The target was chorismate mutase from Methyloceanibacter.

Target sequence: MATRAAQNCESMDDVRVEIDRIDEQMVDLICERFAYVDRAWQLKKSPADATVPWRIQQVIDKVRARAQKNNLPPELVEALWRQMIGWFIQYEEENLRKESKE

Starting binder sequence: SDEEKLREAIDMIVAHIYYIAEKYGKEEGEEYLERYRSSEGDESYKEIADYYGLSEESKKELIKYFRSIDPKKFDKLMEIGKEIYENVFKGLFF

A model of the two together, with the target as the first chain:
């Protein structure tokens, strides 16, 4: 029912219940992000357009700054975002390749 | 400085064209250079200028730089792009 704050967990079962809840929310947000990635390739012209280096750097700068503000290691967040962005770029490239008949 | 930002923007684009040529072939890299040499690159210039914080004057110099490139010297440009990519950007473009 109600969530239990981290400092109030009295067992690993208490901790795991809350982590499982959070993991579900994280997947939901990734799904939402993915929907916009799915639209993005449709607005591009060729597979090479999937990689936009200045935009990648801009996104990484933003997530690192937010992590630092919240006392989360910026290098952790950067590693996670680079992995996710890399997969999404490959997804965009693959779809653009399939659409390119000309 | 504004001059340093302009240099960084130029280097990013040249390294990117090199990356495209290596990943997708010379012809794709040549097409991407041609995009920057034509009005098809205008939206990219706006985004790049915004990211680097270029003044309007420096943005005009950025555009002028690429529009002045002789496309027959593409291989020479790629030698420069390779050096920039390997020393500054390797691992950052994916």
């Amino acid at each position: 029912m109600a969530t239990r704050a981290a400092q109030n967990c009295e067992s690993m079962d208490d901790v795991r219940v809350e982590i499982d809840r959070i993991d579900e929310q994280m997947v939901d947000l990734i799904c939402e992000r993915f929907a916009y990635v799915d639209r993005a390739w449709q607005l591009k012209k060729s597979p090479a357009d999937a990689t936009v280096p200045w935009r990648i750097q801009q996104v990484i700068d933003k997530v690192r700054a937010r992590a630092q503000k919240n006392n989360l290691p910026p290098e952790l967040v950067e590693a996670l975002w680079r992995q996710m962005i890399g997969w999404f770029i490959q997804y965009e490239e693959e779809n653009l390749r399939k659409e390119s008949k000309e | 400085s504004d001059e340093e930002k302009l240099r960084e923007a130029i280097d990013m684009i040249v390294a990117h064209i090199y990356y495209i040529a290596e990943k997708y072939g010379k012809e794709e890299g040549e097409e991407y250079l041609e995009r920057y040499r034509s009005s098809e690159g205008d939206e990219s210039y706006k985004e790049i200028a915004d990211y680097y914080g270029l003044s309007e004057e420096s943005k005009k110099e950025l555009i002028k730089y690429f529009r002045s490139i002789d496309p027959k010297k593409f291989d020479k440009l790629m030698e420069i792009g390779k050096e920039i990519y390997e020393n500054v950007f390797k691992g950052l473009f994916f």

All structures and binding outcomes here are computed predictions, with no experimental measurements behind them.

## Trial 1: G91→A

Following G91→A, the complex showed impaired predicted binding. G91, in the binder's C-terminal loop, had only grazed the target's R82, and the alanine variant could not be placed reliably on the target. Glycine permits backbone shapes that other residues resist, so the loop may have needed that freedom. The starting design was kept.

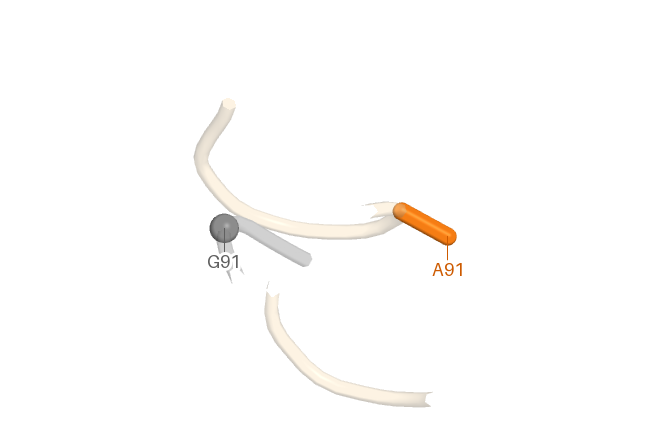
G91→A laid onto the earlier pose, with no target residue near enough to draw; close-ups show the old side chain in gray, the new in orange and target residues in blue. The close-ups each come from a single predicted structure, whose polar contacts are dashed; some don't hold up in repeat predictions, and the text doesn't count them.

## Trial 2: Y24→D

The Y24→D change seemed to hurt predicted binding badly. On the binder's first helix, Y24 had rested against the target's P47, A48 and E93 and hydrogen-bonded to E93. The variant had no dependable binding mode. Aspartate probably offered too little surface to cover the proline and alanine, while bringing a negative charge toward E93.

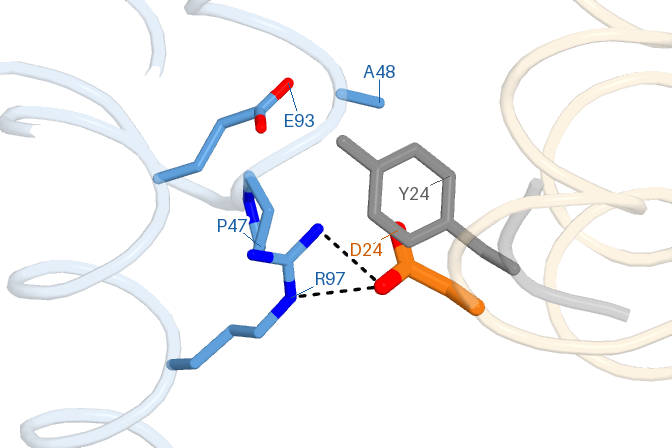
Y24→D with the target's P47, A48, E93 and R97.

## Trial 3: Y24→F and I48→L

With Y24→F and I48→L, predicted affinity stayed about level with the starting design. F24 kept the packing against the target's P47, A48 and E93, but lacked the hydroxyl for the hydrogen bond. On the binder's third helix, L48 lay against the target's W54 as isoleucine had, although the neighboring E47 lost its hydrogen bond to W54. Either both mutations mattered little or their effects canceled. Neither was carried forward.

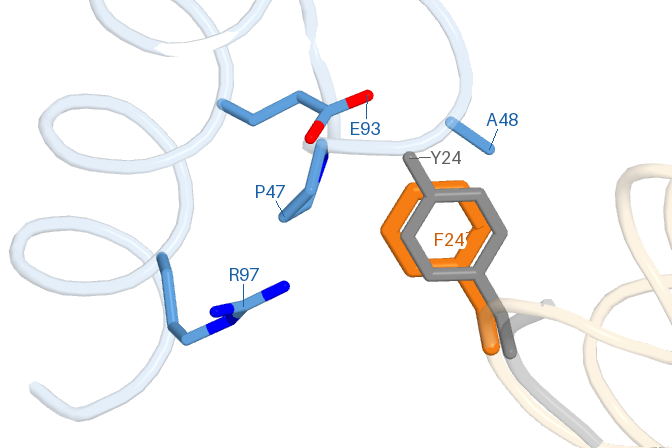
Y24→F with the target's P47, A48, E93 and R97.

## Trial 4: I48→L and F94→Q

Our model suggested that I48→L with F94→Q hindered recognition of the target. F94, the binder's last residue, had nestled among the target's I56, R82, I85, G86 and I89, while I48 had touched W54. The variant's placement was uncertain. A polar glutamine would suit that isoleucine-rich patch poorly, though the leucine could also have contributed to the decline.

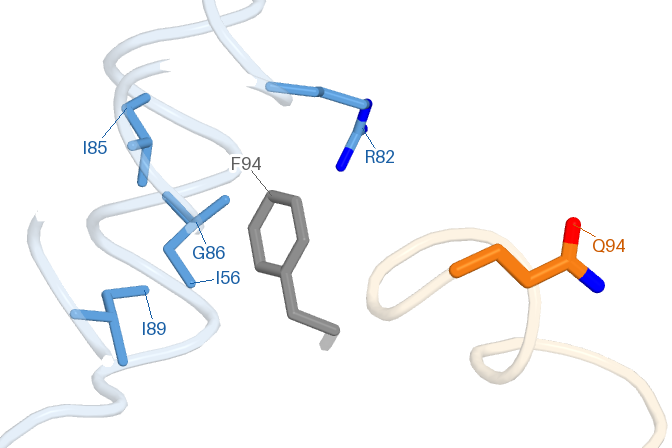
F94→Q laid onto the earlier pose, with the target's I56, R82, I85, G86 and I89.

## Trial 5: Y36→V and F94→I

Y36→V and F94→I in the binder weakened predicted binding, and no trustworthy complex emerged. Y36, on the second helix, had only brushed the target's W54, whereas F94 had been well surrounded. Isoleucine preserved the nonpolar character at position 94, so the size and flatness of the ring may have mattered too. The simultaneous loss of Y36 left that interpretation open.

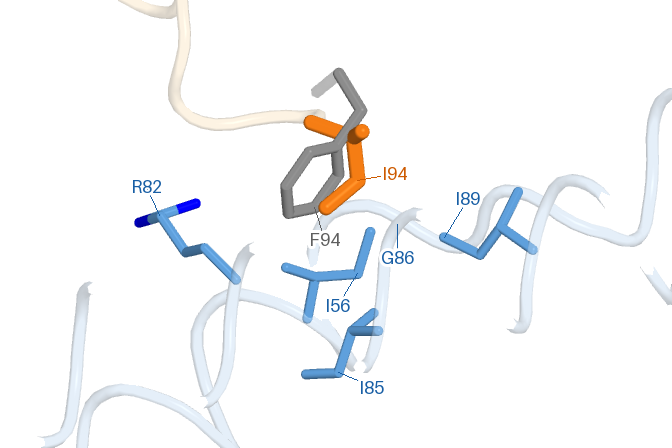
F94→I with the target's I56, R82, I85, G86 and I89.

## Trial 6: E47→I

Following E47→I, the modelled complex showed poorer binding. The binder's E47 had both leaned on the target's W54 and hydrogen-bonded to it, and the variant could not be positioned with confidence. Tryptophan is largely nonpolar, but its ring NH is a hydrogen-bond donor. Isoleucine could not accept that bond, which plausibly explained the loss.

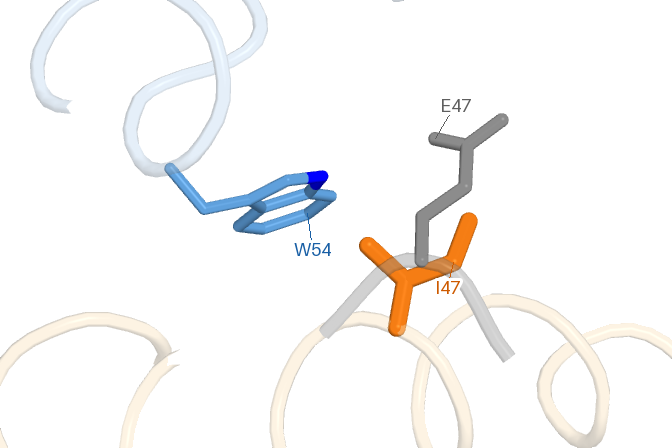
E47→I with the target's W54.

## Trial 7: Y24→F and S44→E

The Y24→F and S44→E changes seemed to help predicted binding. F24 again covered the target's P47, A48 and E93 without a hydrogen bond. On the binder's third helix, E44 touched the target's W54, as serine had. Its longer side chain may have offered more surface, and glutamate also favors helices more than serine does, but the contacts did not reveal which mutation was responsible. Both were kept, making this the best design so far.

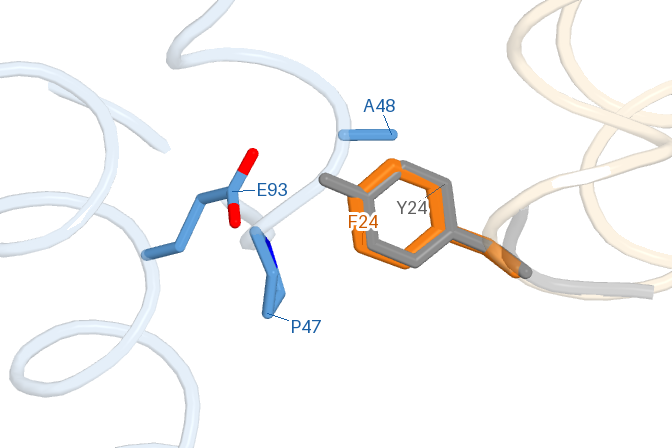
Y24→F with the target's P47, A48 and E93.

## Trial 8: I48→L

With I48→L alone, predicted affinity fell below that of the best design so far. Leucine still met the target's W54, but the binder's E47 lost its hydrogen bond to that residue, just as in trial 3. Isoleucine and leucine are the same size and branch differently, so the swap may have shifted how W54 sat against the helix. In hindsight, F24 might have offset a similar cost in trial 3.

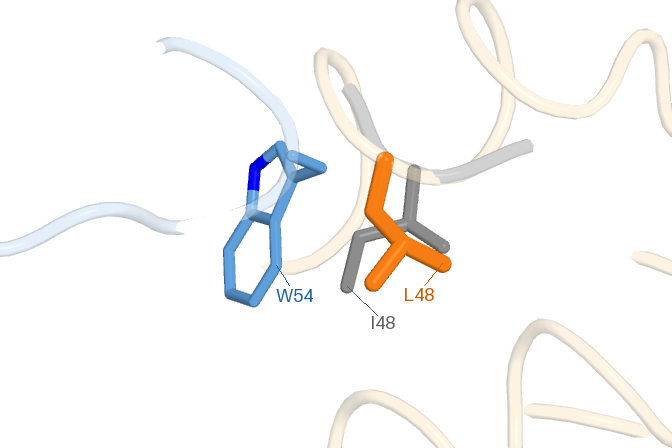
I48→L with the target's W54.

## Trial 9: E44→W

Our model suggested that E44→W enhanced recognition of the target. Both side chains contacted the target's W54, but tryptophan probably gave it a broader nonpolar surface. Elsewhere, the binder's Y32 gained a hydrogen bond to the backbone of D49, while H16 lost its bond to the backbone of T51 and Y51 came away from W54. The interface had thus rearranged beyond the mutated site. W44 joined F24 in the best design so far.

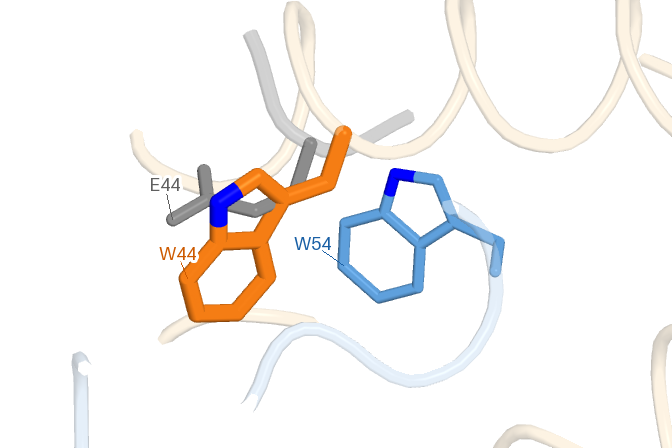
E44→W with the target's W54.

## Trial 10: F24→R and Y32→L

F24→R and Y32→L in the binder weakened predicted binding. R24 still touched the target's P47, but left A48 and lay against R97, bringing positive charges together. L32, on the second helix, kept the contact with A48 but gave up tyrosine's hydrogen bonds to D49. The binder's L92 also lost its backbone bond to R82. H16 gained bonds to the backbone of A48 and T51, apparently too little compensation. Either mutation could have caused the setback.

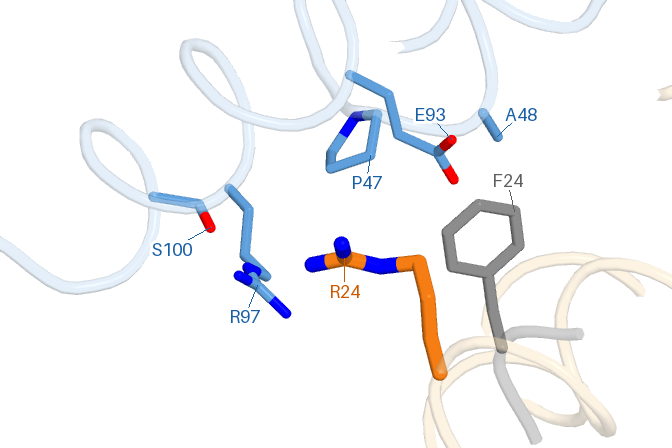
F24→R with the target's P47, A48, E93, R97 and S100.

## Trial 11: H16→T

Following H16→T, the complex showed severely impaired predicted binding and no reliable arrangement. H16, on the binder's first helix, had been lying against the target's P53. Its hydrogen bond to T51 was already absent from the best design so far, so the likelier cause was the loss of a ring against the proline. Threonine is shorter and also less comfortable in a helix.

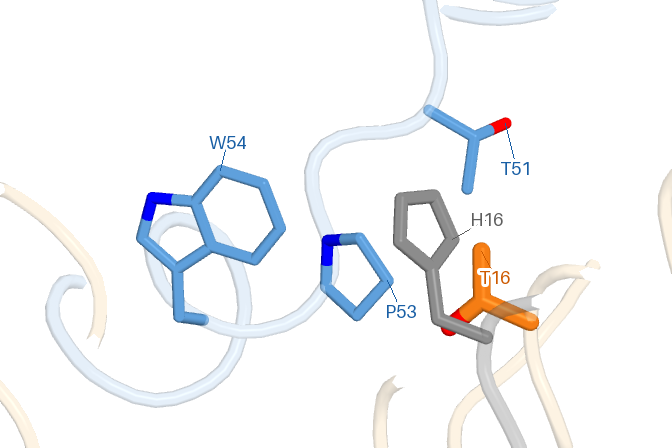
H16→T with the target's T51, P53 and W54.

## Trial 12: E47→F and F93→M

The E47→F and F93→M changes seemed to hurt predicted binding greatly, leaving the binder's position unresolved. Phenylalanine at 47 could not accept the hydrogen bond from the target's W54, echoing trial 6. In the binder's terminal loop, methionine replaced a rigid ring that had rested on P53 with a flexible chain. Both were plausible liabilities, and their shares could not be separated.

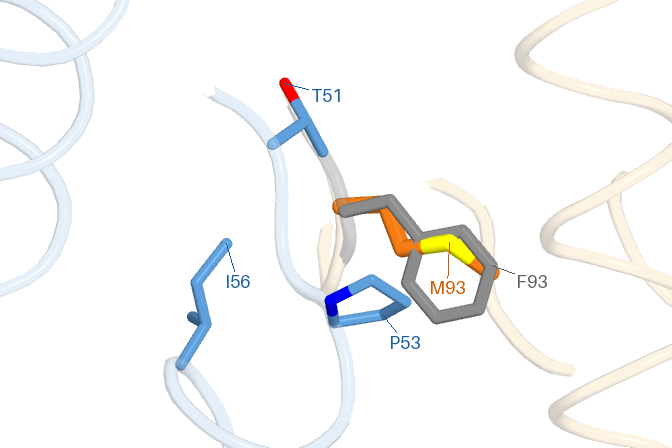
F93→M with the target's T51, P53 and I56.

## Trial 13: R35→E and Y51→L

With R35→E and Y51→L, predicted affinity dropped far below that of the best design so far. R35, on the binder's second helix, had formed a salt bridge with the target's D49, whereas E35 made no lasting contact. L51, on the third helix, still met Q57 and Q58 and also touched W54, but lacked tyrosine's hydrogen bond to D61. F94 slipped off I89 as well. Removing the partners of these target aspartates probably outweighed the added packing.

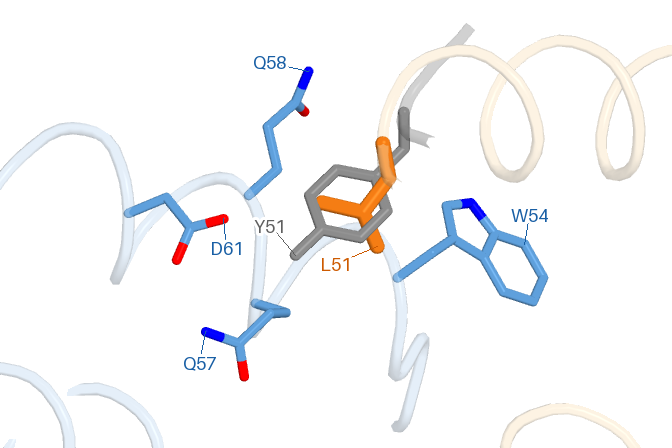
Y51→L with the target's W54, Q57, Q58 and D61.

## Trial 14: W44→I and E47→Q

Our model suggested that W44→I with E47→Q strongly hindered recognition of the target. Yet both new residues still touched the target's W54, and Q47 kept the hydrogen bond. The surrounding changes of trial 9 were reversed: the binder's Y32 lost its bond to the D49 backbone, H16 regained T51, and Y51 returned to W54. These contacts did not explain so large a decline. The smaller surface at 44 or the missing charge at 47 may have mattered.

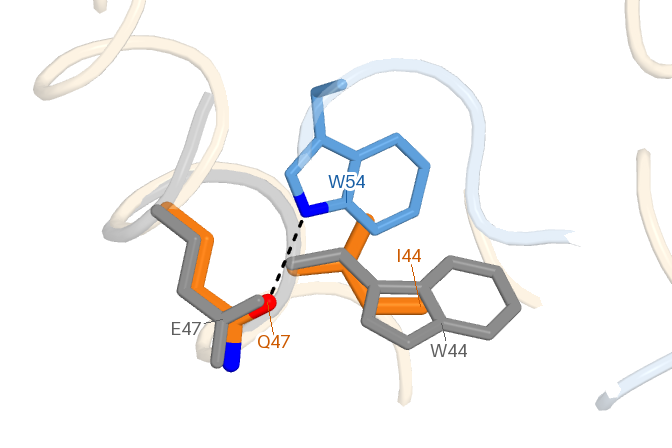
W44→I and E47→Q with the target's W54.

## Trial 15: I48→D

I48→D in the binder sharply weakened predicted binding, and no convincing complex was obtained. Isoleucine had supplied a nonpolar surface for the target's W54. Aspartate would be costly to shield from water in such a spot. Since even leucine had fallen short, this position appeared sensitive to shape as well as polarity.

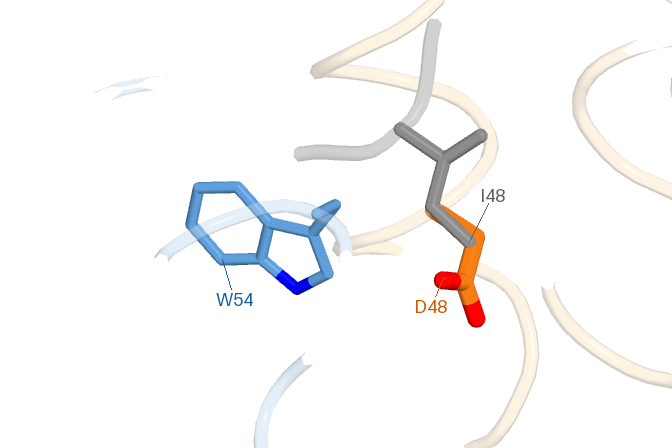
I48→D with the target's W54.

## Trial 16: K23→E and E28→D

Following K23→E and E28→D, the complex showed reduced predicted binding. K23, on the binder's first helix, had formed a salt bridge with the target's E93, and E28, on the second, had touched A48. Neither replacement held a steady contact. Charge reversal presumably broke the ion pair, while the shorter aspartate may have been unable to reach A48. F94 also lost contact with I85, although H16 picked up W54.

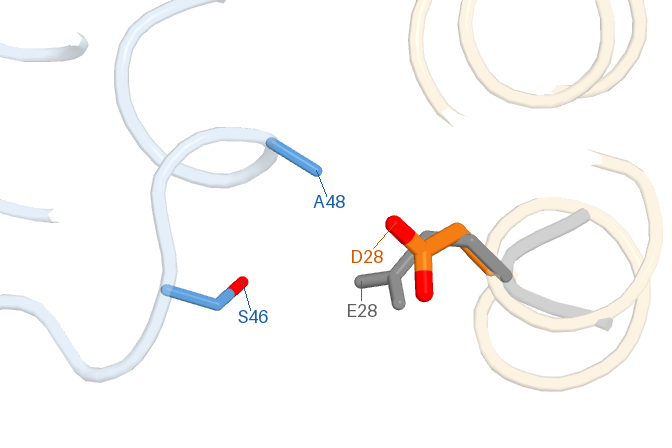
E28→D with the target's S46 and A48.

## Trial 17: Y32→W and L92→E

The Y32→W and L92→E changes seemed to help predicted binding. W32 spread across the target's A48 and D49, replacing tyrosine's hydrogen bonds with packing. E92, in the terminal loop, gave up leucine's contact and backbone bond with R82 and found no stable partner. The binder's H16 regained its bond to the T51 backbone and touched W54, while F94 left R82 and I85, and R35 approached the similarly charged K45.

The larger ring at 32 may have outweighed these losses, but neither mutation was tried alone. Both entered the best design so far.

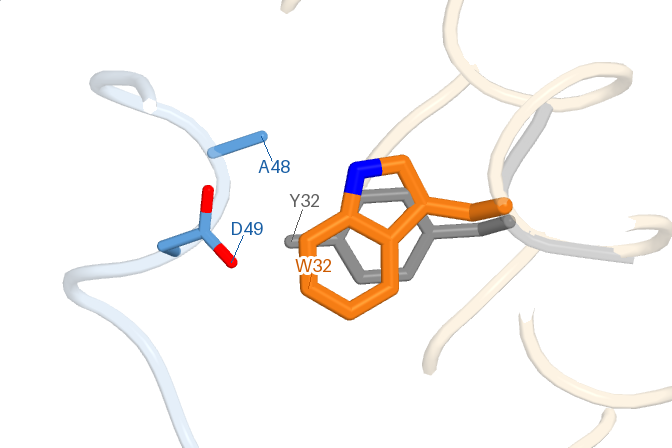
Y32→W with the target's A48 and D49.

## Trial 18: M12→Y

With M12→Y, predicted affinity fell steeply from the best design so far, and the binding mode became uncertain. M12, on the binder's first helix, had fitted against the target's P53 and W54. Tyrosine was probably too bulky and rigid for a space that a flexible methionine could fill. The mutation was not kept.

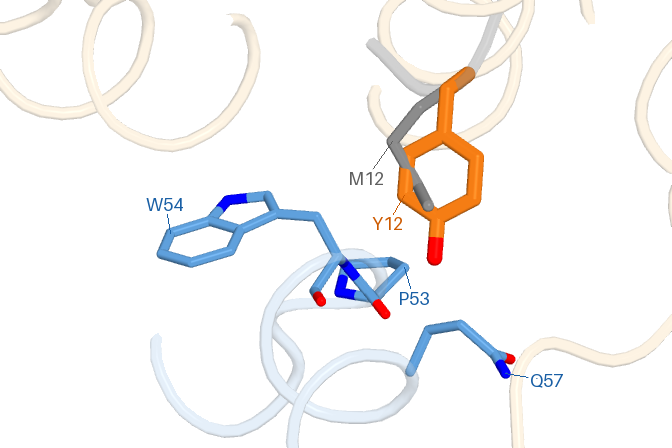
M12→Y with the target's P53, W54 and Q57.

## What the predictions favored

The best design overall came from trial 17 and carried Y24→F, Y32→W, S44→W and L92→E. It had a confidently modelled interface and was predicted to bind far better than the starting design.

Final binder sequence: SDEEKLREAIDMIVAHIYYIAEKFGKEEGEEWLERYRSSEGDEWYKEIADYYGLSEESKKELIKYFRSIDPKKFDKLMEIGKEIYENVFKGEFF

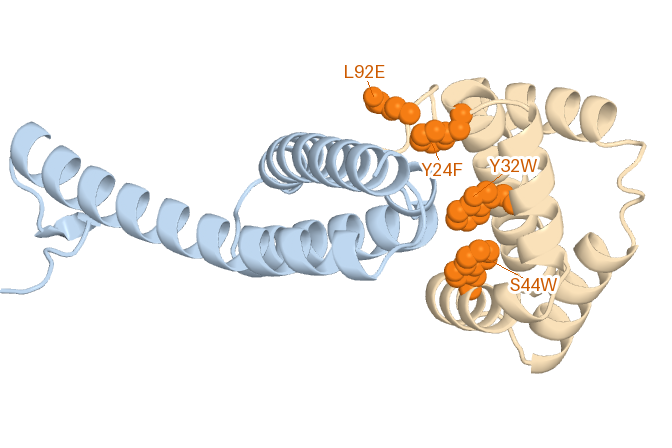
The final complex, with the target in pale blue, the binder in pale orange and side chains that differ from the start as orange spheres.

The predictions favored a binder that closely surrounded the target's P53 and W54. That meant a flexible nonpolar residue at binder position 12, histidine at 16, tryptophan at 44, isoleucine at 48 and a hydrogen-bonding glutamate at 47, with Y36 and F93 also making contact. The target's P47, A48 and D49 suited aromatic rings at binder positions 24 and 32, and the patch around I56, G86 and I89 suited phenylalanine at 94.

The better designs also retained partners for the target's charges: K23 for E93, R35 for D49, Y51 for D61 and, in the final complex, E40 for K45. Support for the residues at 23, 32, 35, 51, 93 and 94 came from paired mutations, so their individual importance remained less certain.

The predictions argued against aspartate at 24 or 48, a nonpolar residue at 47, tyrosine at 12, threonine at 16 and alanine in place of G91. More tentatively, they disfavored arginine at 24 and reversed charges at 23 or 35. Large rings were favored where they appeared to have room, while the closely fitted positions were best left with their original side chains.